# Tuning a nanobody against a Thermoproteus RNA polymerase

The target is DNA-directed RNA polymerase from Thermoproteus, possibly just one domain of it: MQFKEKVEDIRNLEGSLKRILLSGDAEADLEIPLDLLNLNMNKNDVIIINIDKNKDENYKNKYDIYMWGILYSKNNNISYISIGGLIFKIKIDLLYNVGDKLYIGIKFSS

The starting binder is a 126-residue nanobody: QVQLQESGGGLVAAGGSLRLSCAASGNNVKFGTMGWYRQAPGKERELVASINYRGLTDYADSVKGRFTISRDNAKNTVYLAMASLKPEDTAVYYCAAIEINYLGGPGSDEDDYDYWGQGTQVTVSS

The predicted pose of the binder on its target:
Amino acid sequence: MQFKEKVEDIRNLEGSLKRILLSGDAEADLEIPLDLLNLNMNKNDVIIINIDKNKDENYKNKYDIYMWGILYSKNNNISYISIGGLIFKIKIDLLYNVGDKLYIGIKFSS
Amino acid sequence: QVQLQESGGGLVAAGGSLRLSCAASGNNVKFGTMGWYRQAPGKERELVASINYRGLTDYADSVKGRFTISRDNAKNTVYLAMASLKPEDTAVYYCAAIEINYLGGPGSDEDDYDYWGQGTQVTVSS
Repeated sequence: MQFKEKVEDIRNLEGSLKRILLSGDAEADLEIPLDLLNLNMNKNDVIIINIDKNKDENYKNKYDIYMWGILYSKNNNISYISIGGLIFKIKIDLLYNVGDKLYIGIKFSS
Repeated sequence: QVQLQESGGGLVAAGGSLRLSCAASGNNVKFGTMGWYRQAPGKERELVASINYRGLTDYADSVKGRFTISRDNAKNTVYLAMASLKPEDTAVYYCAAIEINYLGGPGSDEDDYDYWGQGTQVTVSS
């Protein structure tokens, strides 16, 4: 599944972590160690998020960030993914099963 | 080019201890998850332990309570402290790592790892 998202806000968490608030195809909330990544992300940036059960073998050429985690909860059109203890929340039913391993690719449009 | 180099393997009596180390060299790459796999003769390679950049660990059931994984992010080094060793722990132990931009979570599979060491032999005599 692919989502076109706008960065609405970037909030500091502990240490290197940021909480990224997203709007667009679905409202989403993403925790990532942005300060450790060699990336610049700013408010109003447009990103493409790809979520799949299958690993993309070409991910290093396609995505600026590639993650995998466990879909650990689904509640009333909200899906929750844990990526090594970081939470990705998206307000959509991803049509996967709780316990499924999911791969998440992020590409900056700009 | 990133190279992983394991050390600390060898022969040890049952009930003994070993400490494996794995150091990264080469390009200035940061790792998201580092881990140890092992392969015994005639068996599939299996996860032993993994640790992410935040220190969250995962262990195979067969080693819980006996093995401890740790990492030094400044040195790009991962360690495996092995205690109460058993003959069934005899295997080649492989260090593996994932680049930081490719963030692994719980349930990482063997094919999620980008870099692999050459392996170090651990032999536990009865």

Numbering is sequential along each chain, with no antibody scheme. All structures and outcomes here are computed, so experiments might tell a different story.

The site centres on a target strand that includes Y66, M67 and W68. Nearby lie a hydrophobic patch (I32, P33, L36, L37, I65, I83) and the lysines K55, K60 and K101. The binder's CDR3 pairs with the strand through the backbone of N101 and L103, while its D109, D112 and D114 form salt bridges to the lysines. From CDR2, Y53 rests on target P33 and L36.

Each variant is built on, and compared with, the best design so far, called the working design.

## 1. Positions 114 and 115

The variant with D to P at position 114 and Y to I at position 115 is predicted to bind less tightly than the starting design. These CDR3 residues had a salt bridge and a glancing contact, respectively, with target K60. No reliable pose emerges, so any explanation is tentative, but proline removes the charge and may distort the loop. Neither swap is kept.

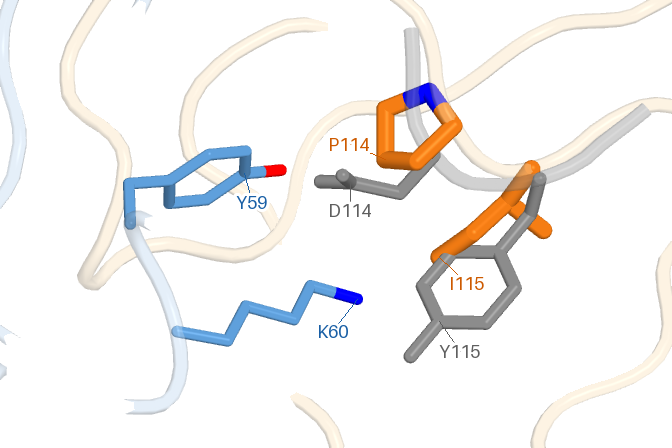
The swaps D to P at 114 and Y to I at 115 beside target Y59 and K60, with old side chains gray, new ones orange and target residues blue. Each close-up shows one of several predicted models, with close polar atoms joined by dashes; a bond that most other predictions lack is treated as absent in the text.

## 2. Positions 32 and 103

Swapping G to S at position 32 and L to F at position 103 makes a far better binder in the model. Position 32, in CDR1, has no lasting target contact either way. In CDR3, L103 lay against target P33 and M67; F103 also reaches I32, L37, I65 and I83, with its backbone still bonded to Y66 and W68. Binder K30 and N101 gain hydrogen bonds to the target backbone. The larger ring probably fills the hydrophobic patch better, though serine could also contribute. Both swaps enter the working design.

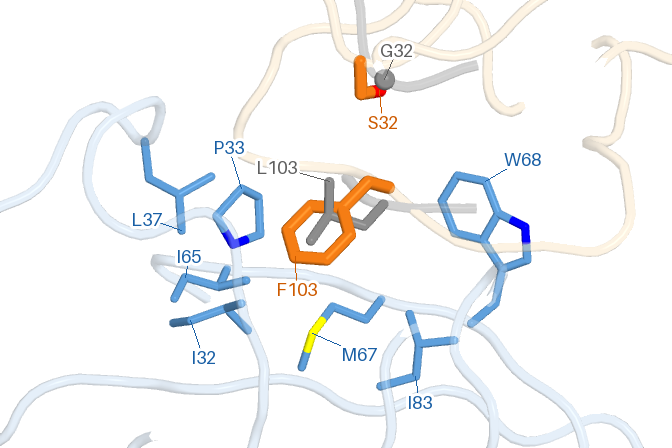
L to F at 103 and G to S at 32, with target I32, P33, L37, I65, M67 and I83.

## 3. Positions 53 and 56

With Y to W at position 53 and L to H at position 56, both in CDR2, predicted binding is essentially unchanged. W53 keeps tyrosine's contacts with target P33 and L36 and adds L17, while H56 gives up leucine's faint touch on target G84. There seems to be room for a bigger ring at 53, but the working design stays as it is.

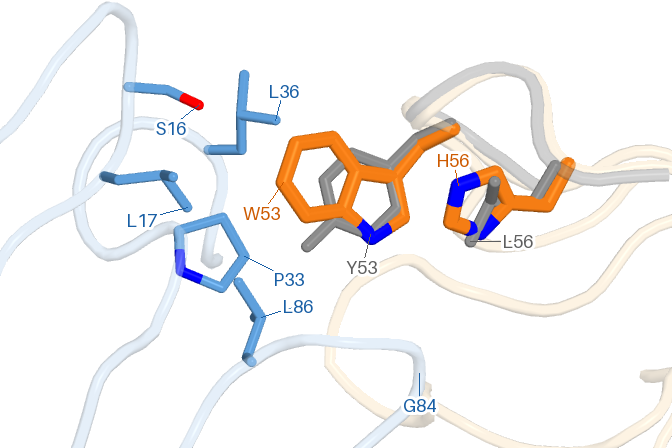
Y to W at 53 and L to H at 56, near target L17, P33, L36 and G84.

## 4. Positions 103 and 104

The complex carrying F to H at position 103 and G to N at position 104 is modelled as far weaker. H103 loses phenylalanine's hydrophobic packing and its backbone bonding to target W68, retaining only that to Y66. N104, like the glycine, just grazes W68. A polar imidazole probably suits this greasy patch poorly, and asparagine may also strain the loop. Both are discarded.

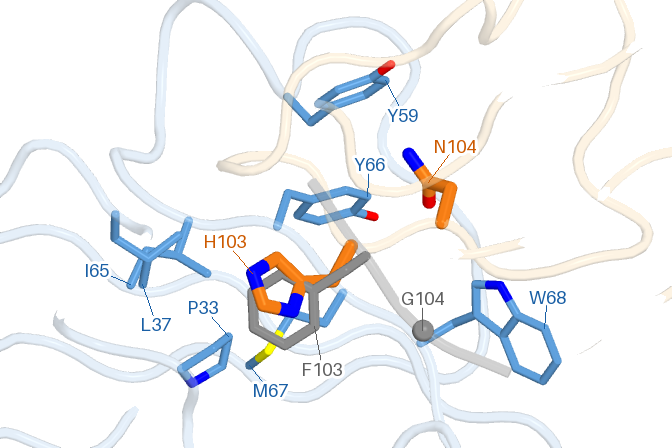
F to H at 103 and G to N at 104, with target P33, L37 and I65 through W68.

## 5. Positions 101 and 112

Relative to the working design, N to D at position 101 with D to Y at position 112 gives a much poorer predicted binder. N101 packed against target L37 and N38 and hydrogen-bonded to the backbone of N38 and D64. Aspartate, lacking the amide's donor group, trades these for a salt bridge to target K60. Y112 cannot keep the bridge to target K55. The new charge pairing apparently fails to repay these losses, and the variant is dropped.

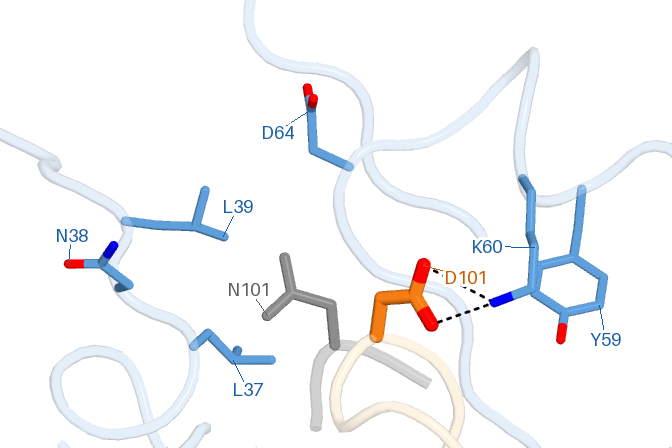
N to D at 101, with target L37, N38, K60 and D64.

## 6. Positions 102 and 108

Swapping Y to T at position 102 and S to V at position 108, both in CDR3, is expected to improve binding. Y102 lay against target Y59, K60 and Y66, whereas the smaller threonine sits against Y59 and W68. V108 turns serine's marginal contact with W68 into real packing. Two compact, branched side chains plausibly fit well around that indole, though their shares cannot be separated. Both join the working design.

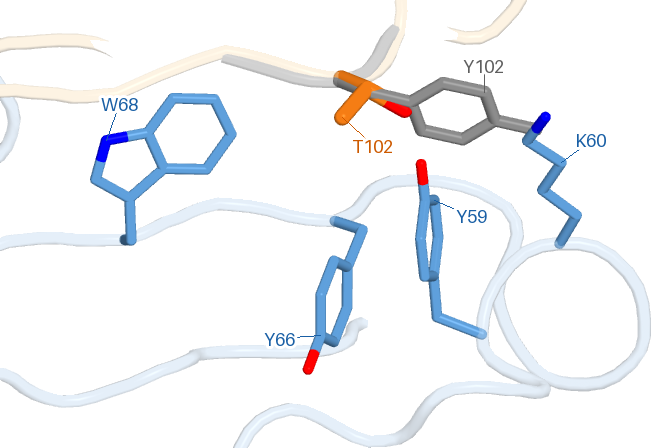
Y to T at 102, among target Y59, K60, Y66 and W68.

## 7. Positions 103 and 108

The variant with F to L at position 103 and V to S at position 108 is computed to bind much less tightly. Leucine keeps only target P33 and M67 among its packing partners. Serine still meets target W68 and even hydrogen-bonds to it, but binder G107 loses its own bond there and I100 leaves target L36. Poorer hydrophobic filling is the likely cost, so F103 and V108 remain.

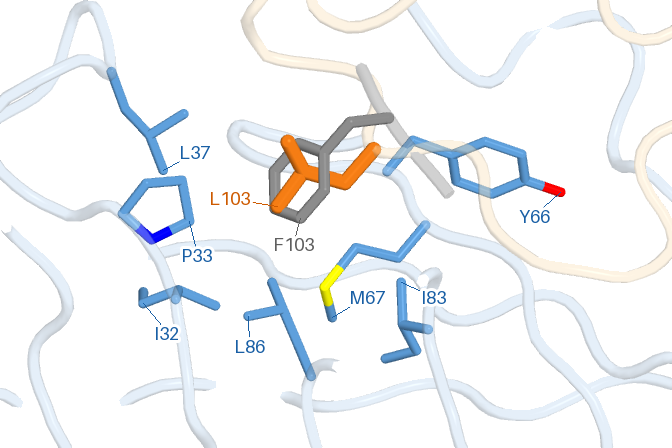
F to L at 103, with target I32, P33, L37, M67 and I83.

## 8. Positions 102 and 109

Changing T to Y at position 102 and D to P at position 109 makes a poorer binder by prediction. Tyrosine packs against target Y59 and Y66 instead of Y59 and W68, and binder D112 also leaves W68. Proline abolishes the salt bridge to target K101. Either the bulk or the missing charge could be responsible, and neither swap is retained.

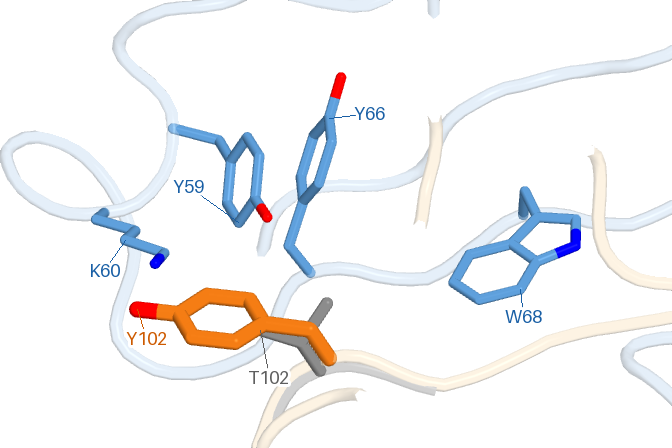
T to Y at 102, beside target Y59, Y66 and W68.

## 9. Positions 98 and 100

With I to W at position 98 and I to L at position 100, predicted binding is badly compromised. Early in CDR3, I98 only brushed target W68, while I100 packed against L36 and L37. The variant has no trustworthy pose, so contacts cannot explain the loss. Tryptophan may crowd the loop's base, or leucine may favor the strand-like shape less than isoleucine does. Both isoleucines stay.

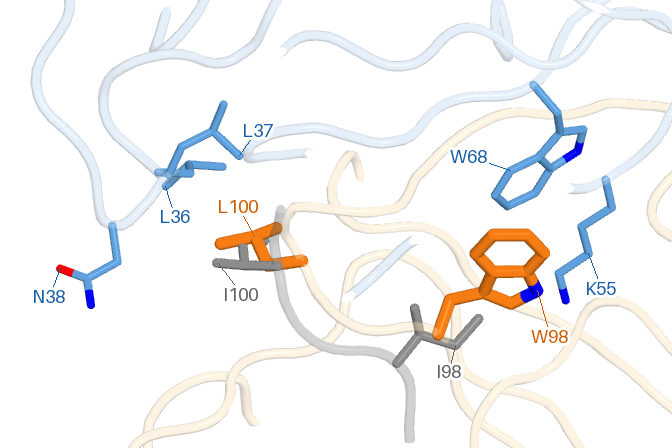
I to W at 98 and I to L at 100, near target L36, L37 and W68.

## 10. Positions 103 and 109

The complex with F to L at position 103 and D to P at position 109 is predicted to be weaker than that of the working design. Leucine again withdraws to target P33 and M67, and proline only skims target K101, with no salt bridge. Binder G105 also loses its backbone bond to target W68. New CDR2 contacts with target G84 seem not to compensate, and the variant is set aside.

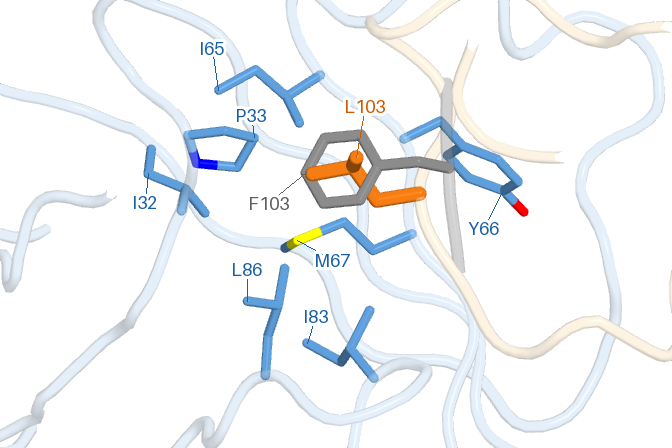
F to L at 103, facing target I32, P33, I65, M67 and I83.

## 11. Positions 100 and 104

Swapping I to Y at position 100 and G to R at position 104 yields a far poorer binder in the model. I100 rested on target L36 and L37, and G104 lay lightly against W68, I83 and G84. The complex cannot be placed with confidence, so crowding by the larger side chains is only a guess. Neither is carried forward.

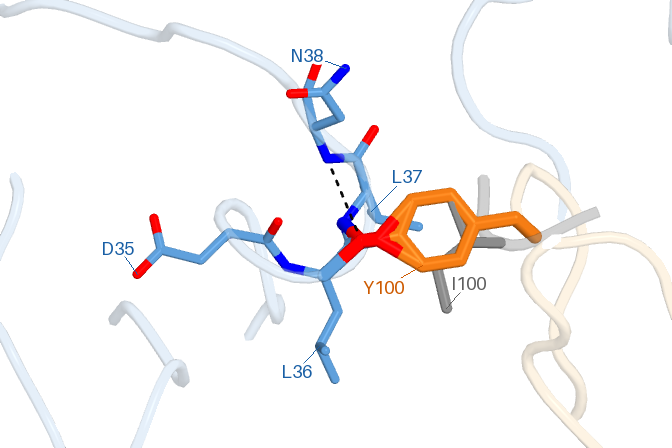
I to Y at 100, beside target D35, L36, L37 and N38.

## 12. Positions 54 and 103

With R to L at position 54 and F to L at position 103, binding is expected to suffer greatly. In CDR2, L54 packs against target L86, which arginine hardly reached. L103 holds target I32, P33 and M67 but loses L37, I65 and I83, and binder P106 leaves target I70. A peripheral contact appears a poor exchange for a well-filled centre. The working design stands.

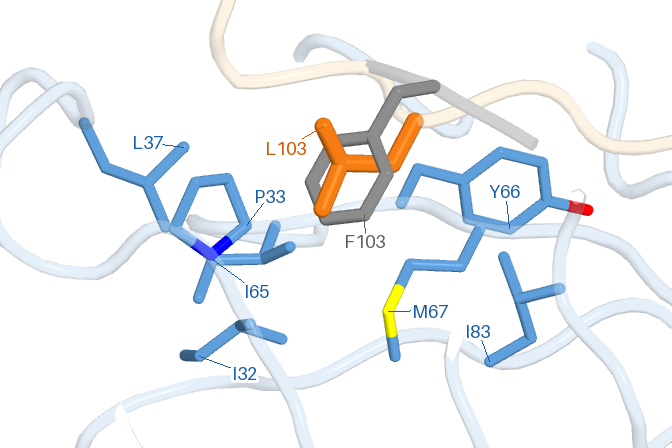
F to L at 103, with target I32, P33, L37, I65, M67 and I83.

## 13. Positions 101 and 103

The variant with N to M at position 101 and F to L at position 103 binds far less tightly in the prediction. Methionine lies against target Y59 and K60 and cannot make asparagine's side-chain bonds to the backbone of N38 and D64. Leucine loses target I32, I65 and I83. Neighbouring polar and hydrophobic anchors probably weaken together, and both swaps are rejected.

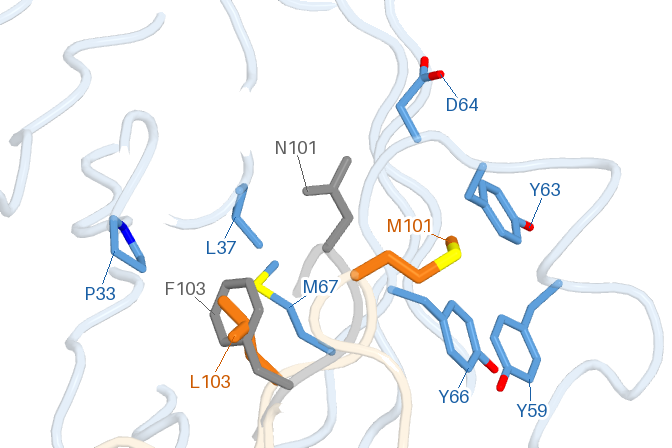
N to M at 101 and F to L at 103, with target P33, L37, Y59, D64 and M67.

## 14. Positions 30 and 103

Relative to the working design, K to T at position 30 with F to W at position 103 gives an equivalent predicted binder. In CDR1, T30 packs against target L36 where lysine bonded to its backbone. W103 keeps target P33 and I83 but shifts toward L86, hydrogen-bonding to the backbone of I83 and G84. Binder R54 gains a salt bridge to target E14, while N101 loses its bond to N38. Gains and losses seem to balance, and neither swap is adopted.

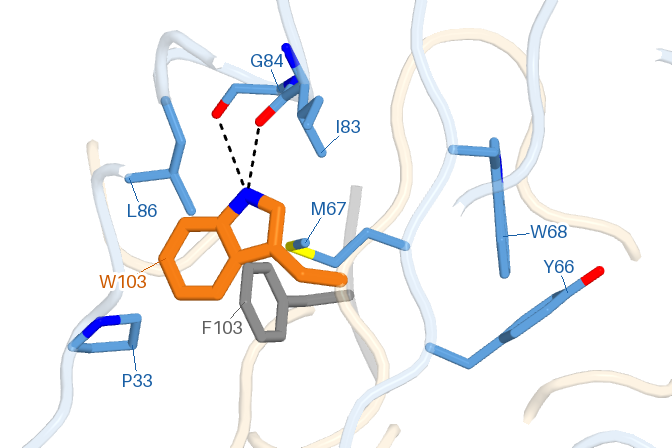
F to W at 103, with target P33, I83, G84 and L86.

## 15. Positions 102 and 114

Swapping T to S at position 102 and D to A at position 114 leaves modelled binding about where it was. Serine only grazes target Y59 and W68, where threonine packed. Alanine gives up a hydrogen bond to Y59 and the salt bridge to K60. That bridge thus looks dispensable, hinting that variant 1 suffered from proline or from the swap at 115. The working design is unchanged.

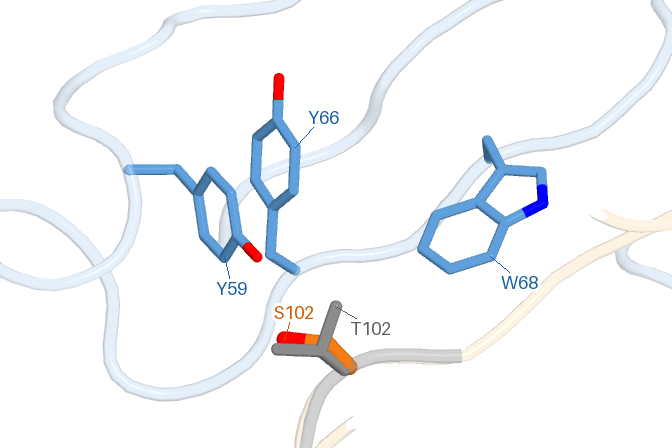
T to S at 102, beside target Y59, Y66 and W68.

## 16. Positions 53 and 54

The complex with Y to F at position 53 and R to Y at position 54 is predicted to be less tight. F53 packs against target P33 and L36 just as tyrosine did, and Y54, like arginine, scarcely meets G84. Binder N101 slips off target L37, but the contacts offer no clear explanation. Both swaps are dropped.

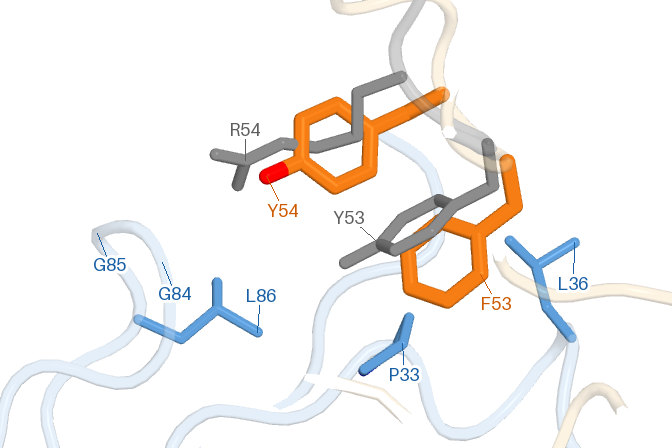
Y to F at 53 and R to Y at 54, near target P33, L36, G84 and L86.

## 17. Positions 53 and 103

Changing Y to A at position 53 and F to W at position 103 makes a much poorer computed binder. Alanine loses target P33 and hardly reaches L36, and binder K30 loses its bond to L36. W103 keeps most of phenylalanine's partners, though not target I83. Since tryptophan was tolerated in variant 14, the missing ring at 53 is the likelier cause, although W103 sits differently here. Neither swap is kept.

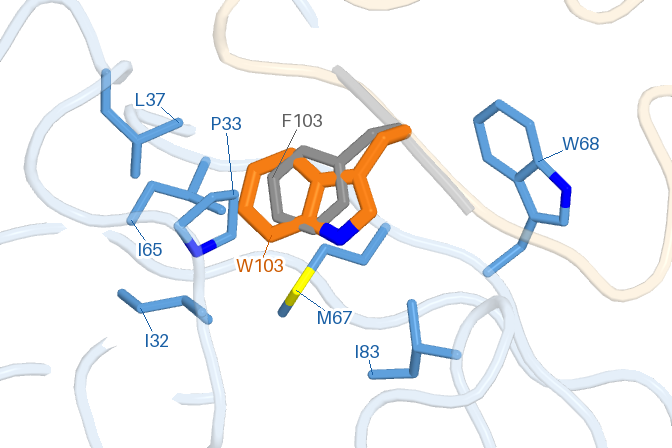
F to W at 103, with target I32, P33, L37, I65, M67 and I83.

## What the target favors

The best design overall is variant 6: QVQLQESGGGLVAAGGSLRLSCAASGNNVKFSTMGWYRQAPGKERELVASINYRGLTDYADSVKGRFTISRDNAKNTVYLAMASLKPEDTAVYYCAAIEINTFGGPGVDEDDYDYWGQGTQVTVSS

It carries G to S at position 32, Y to T at 102, L to F at 103 and S to V at 108. It is predicted to bind far better than the starting design, with moderate confidence in the interface.

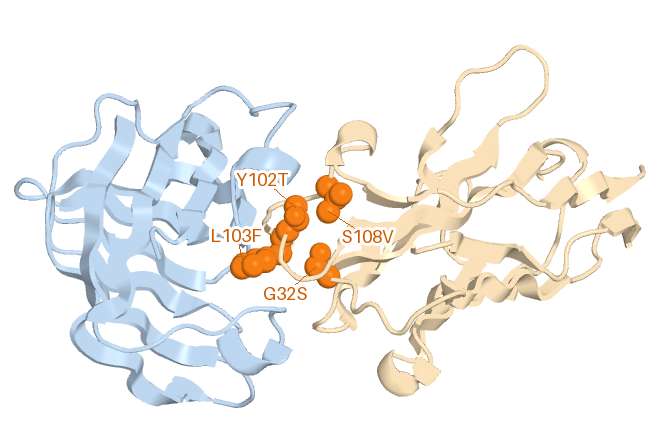
The final complex, target pale blue and binder pale orange, with side chains that differ from the start as orange spheres.

Because swaps came in pairs, preferences at single positions are inferences. The predictions favor a CDR3 whose backbone pairs with target Y66 and W68, anchored by a large hydrophobic ring at binder position 103. Phenylalanine is the best supported and tryptophan can be tolerated, whereas every swap to leucine or histidine accompanies weaker predicted binding.

Beside that anchor, the models favor binder N101 for its bonds to the target backbone, I100 against target L36 and L37, and a small residue at 102 with valine at 108 around target W68. Binder position 53 appears to need an aromatic ring over target P33 and L36. Binder D109 and D112, facing target K101 and K55, seem worth keeping, while D114 looks more negotiable.

The predictions argue against replacing the binder's G104, putting proline at 109 or 114, adding bulk at 98 or 100, or trading central packing for contacts at the rim.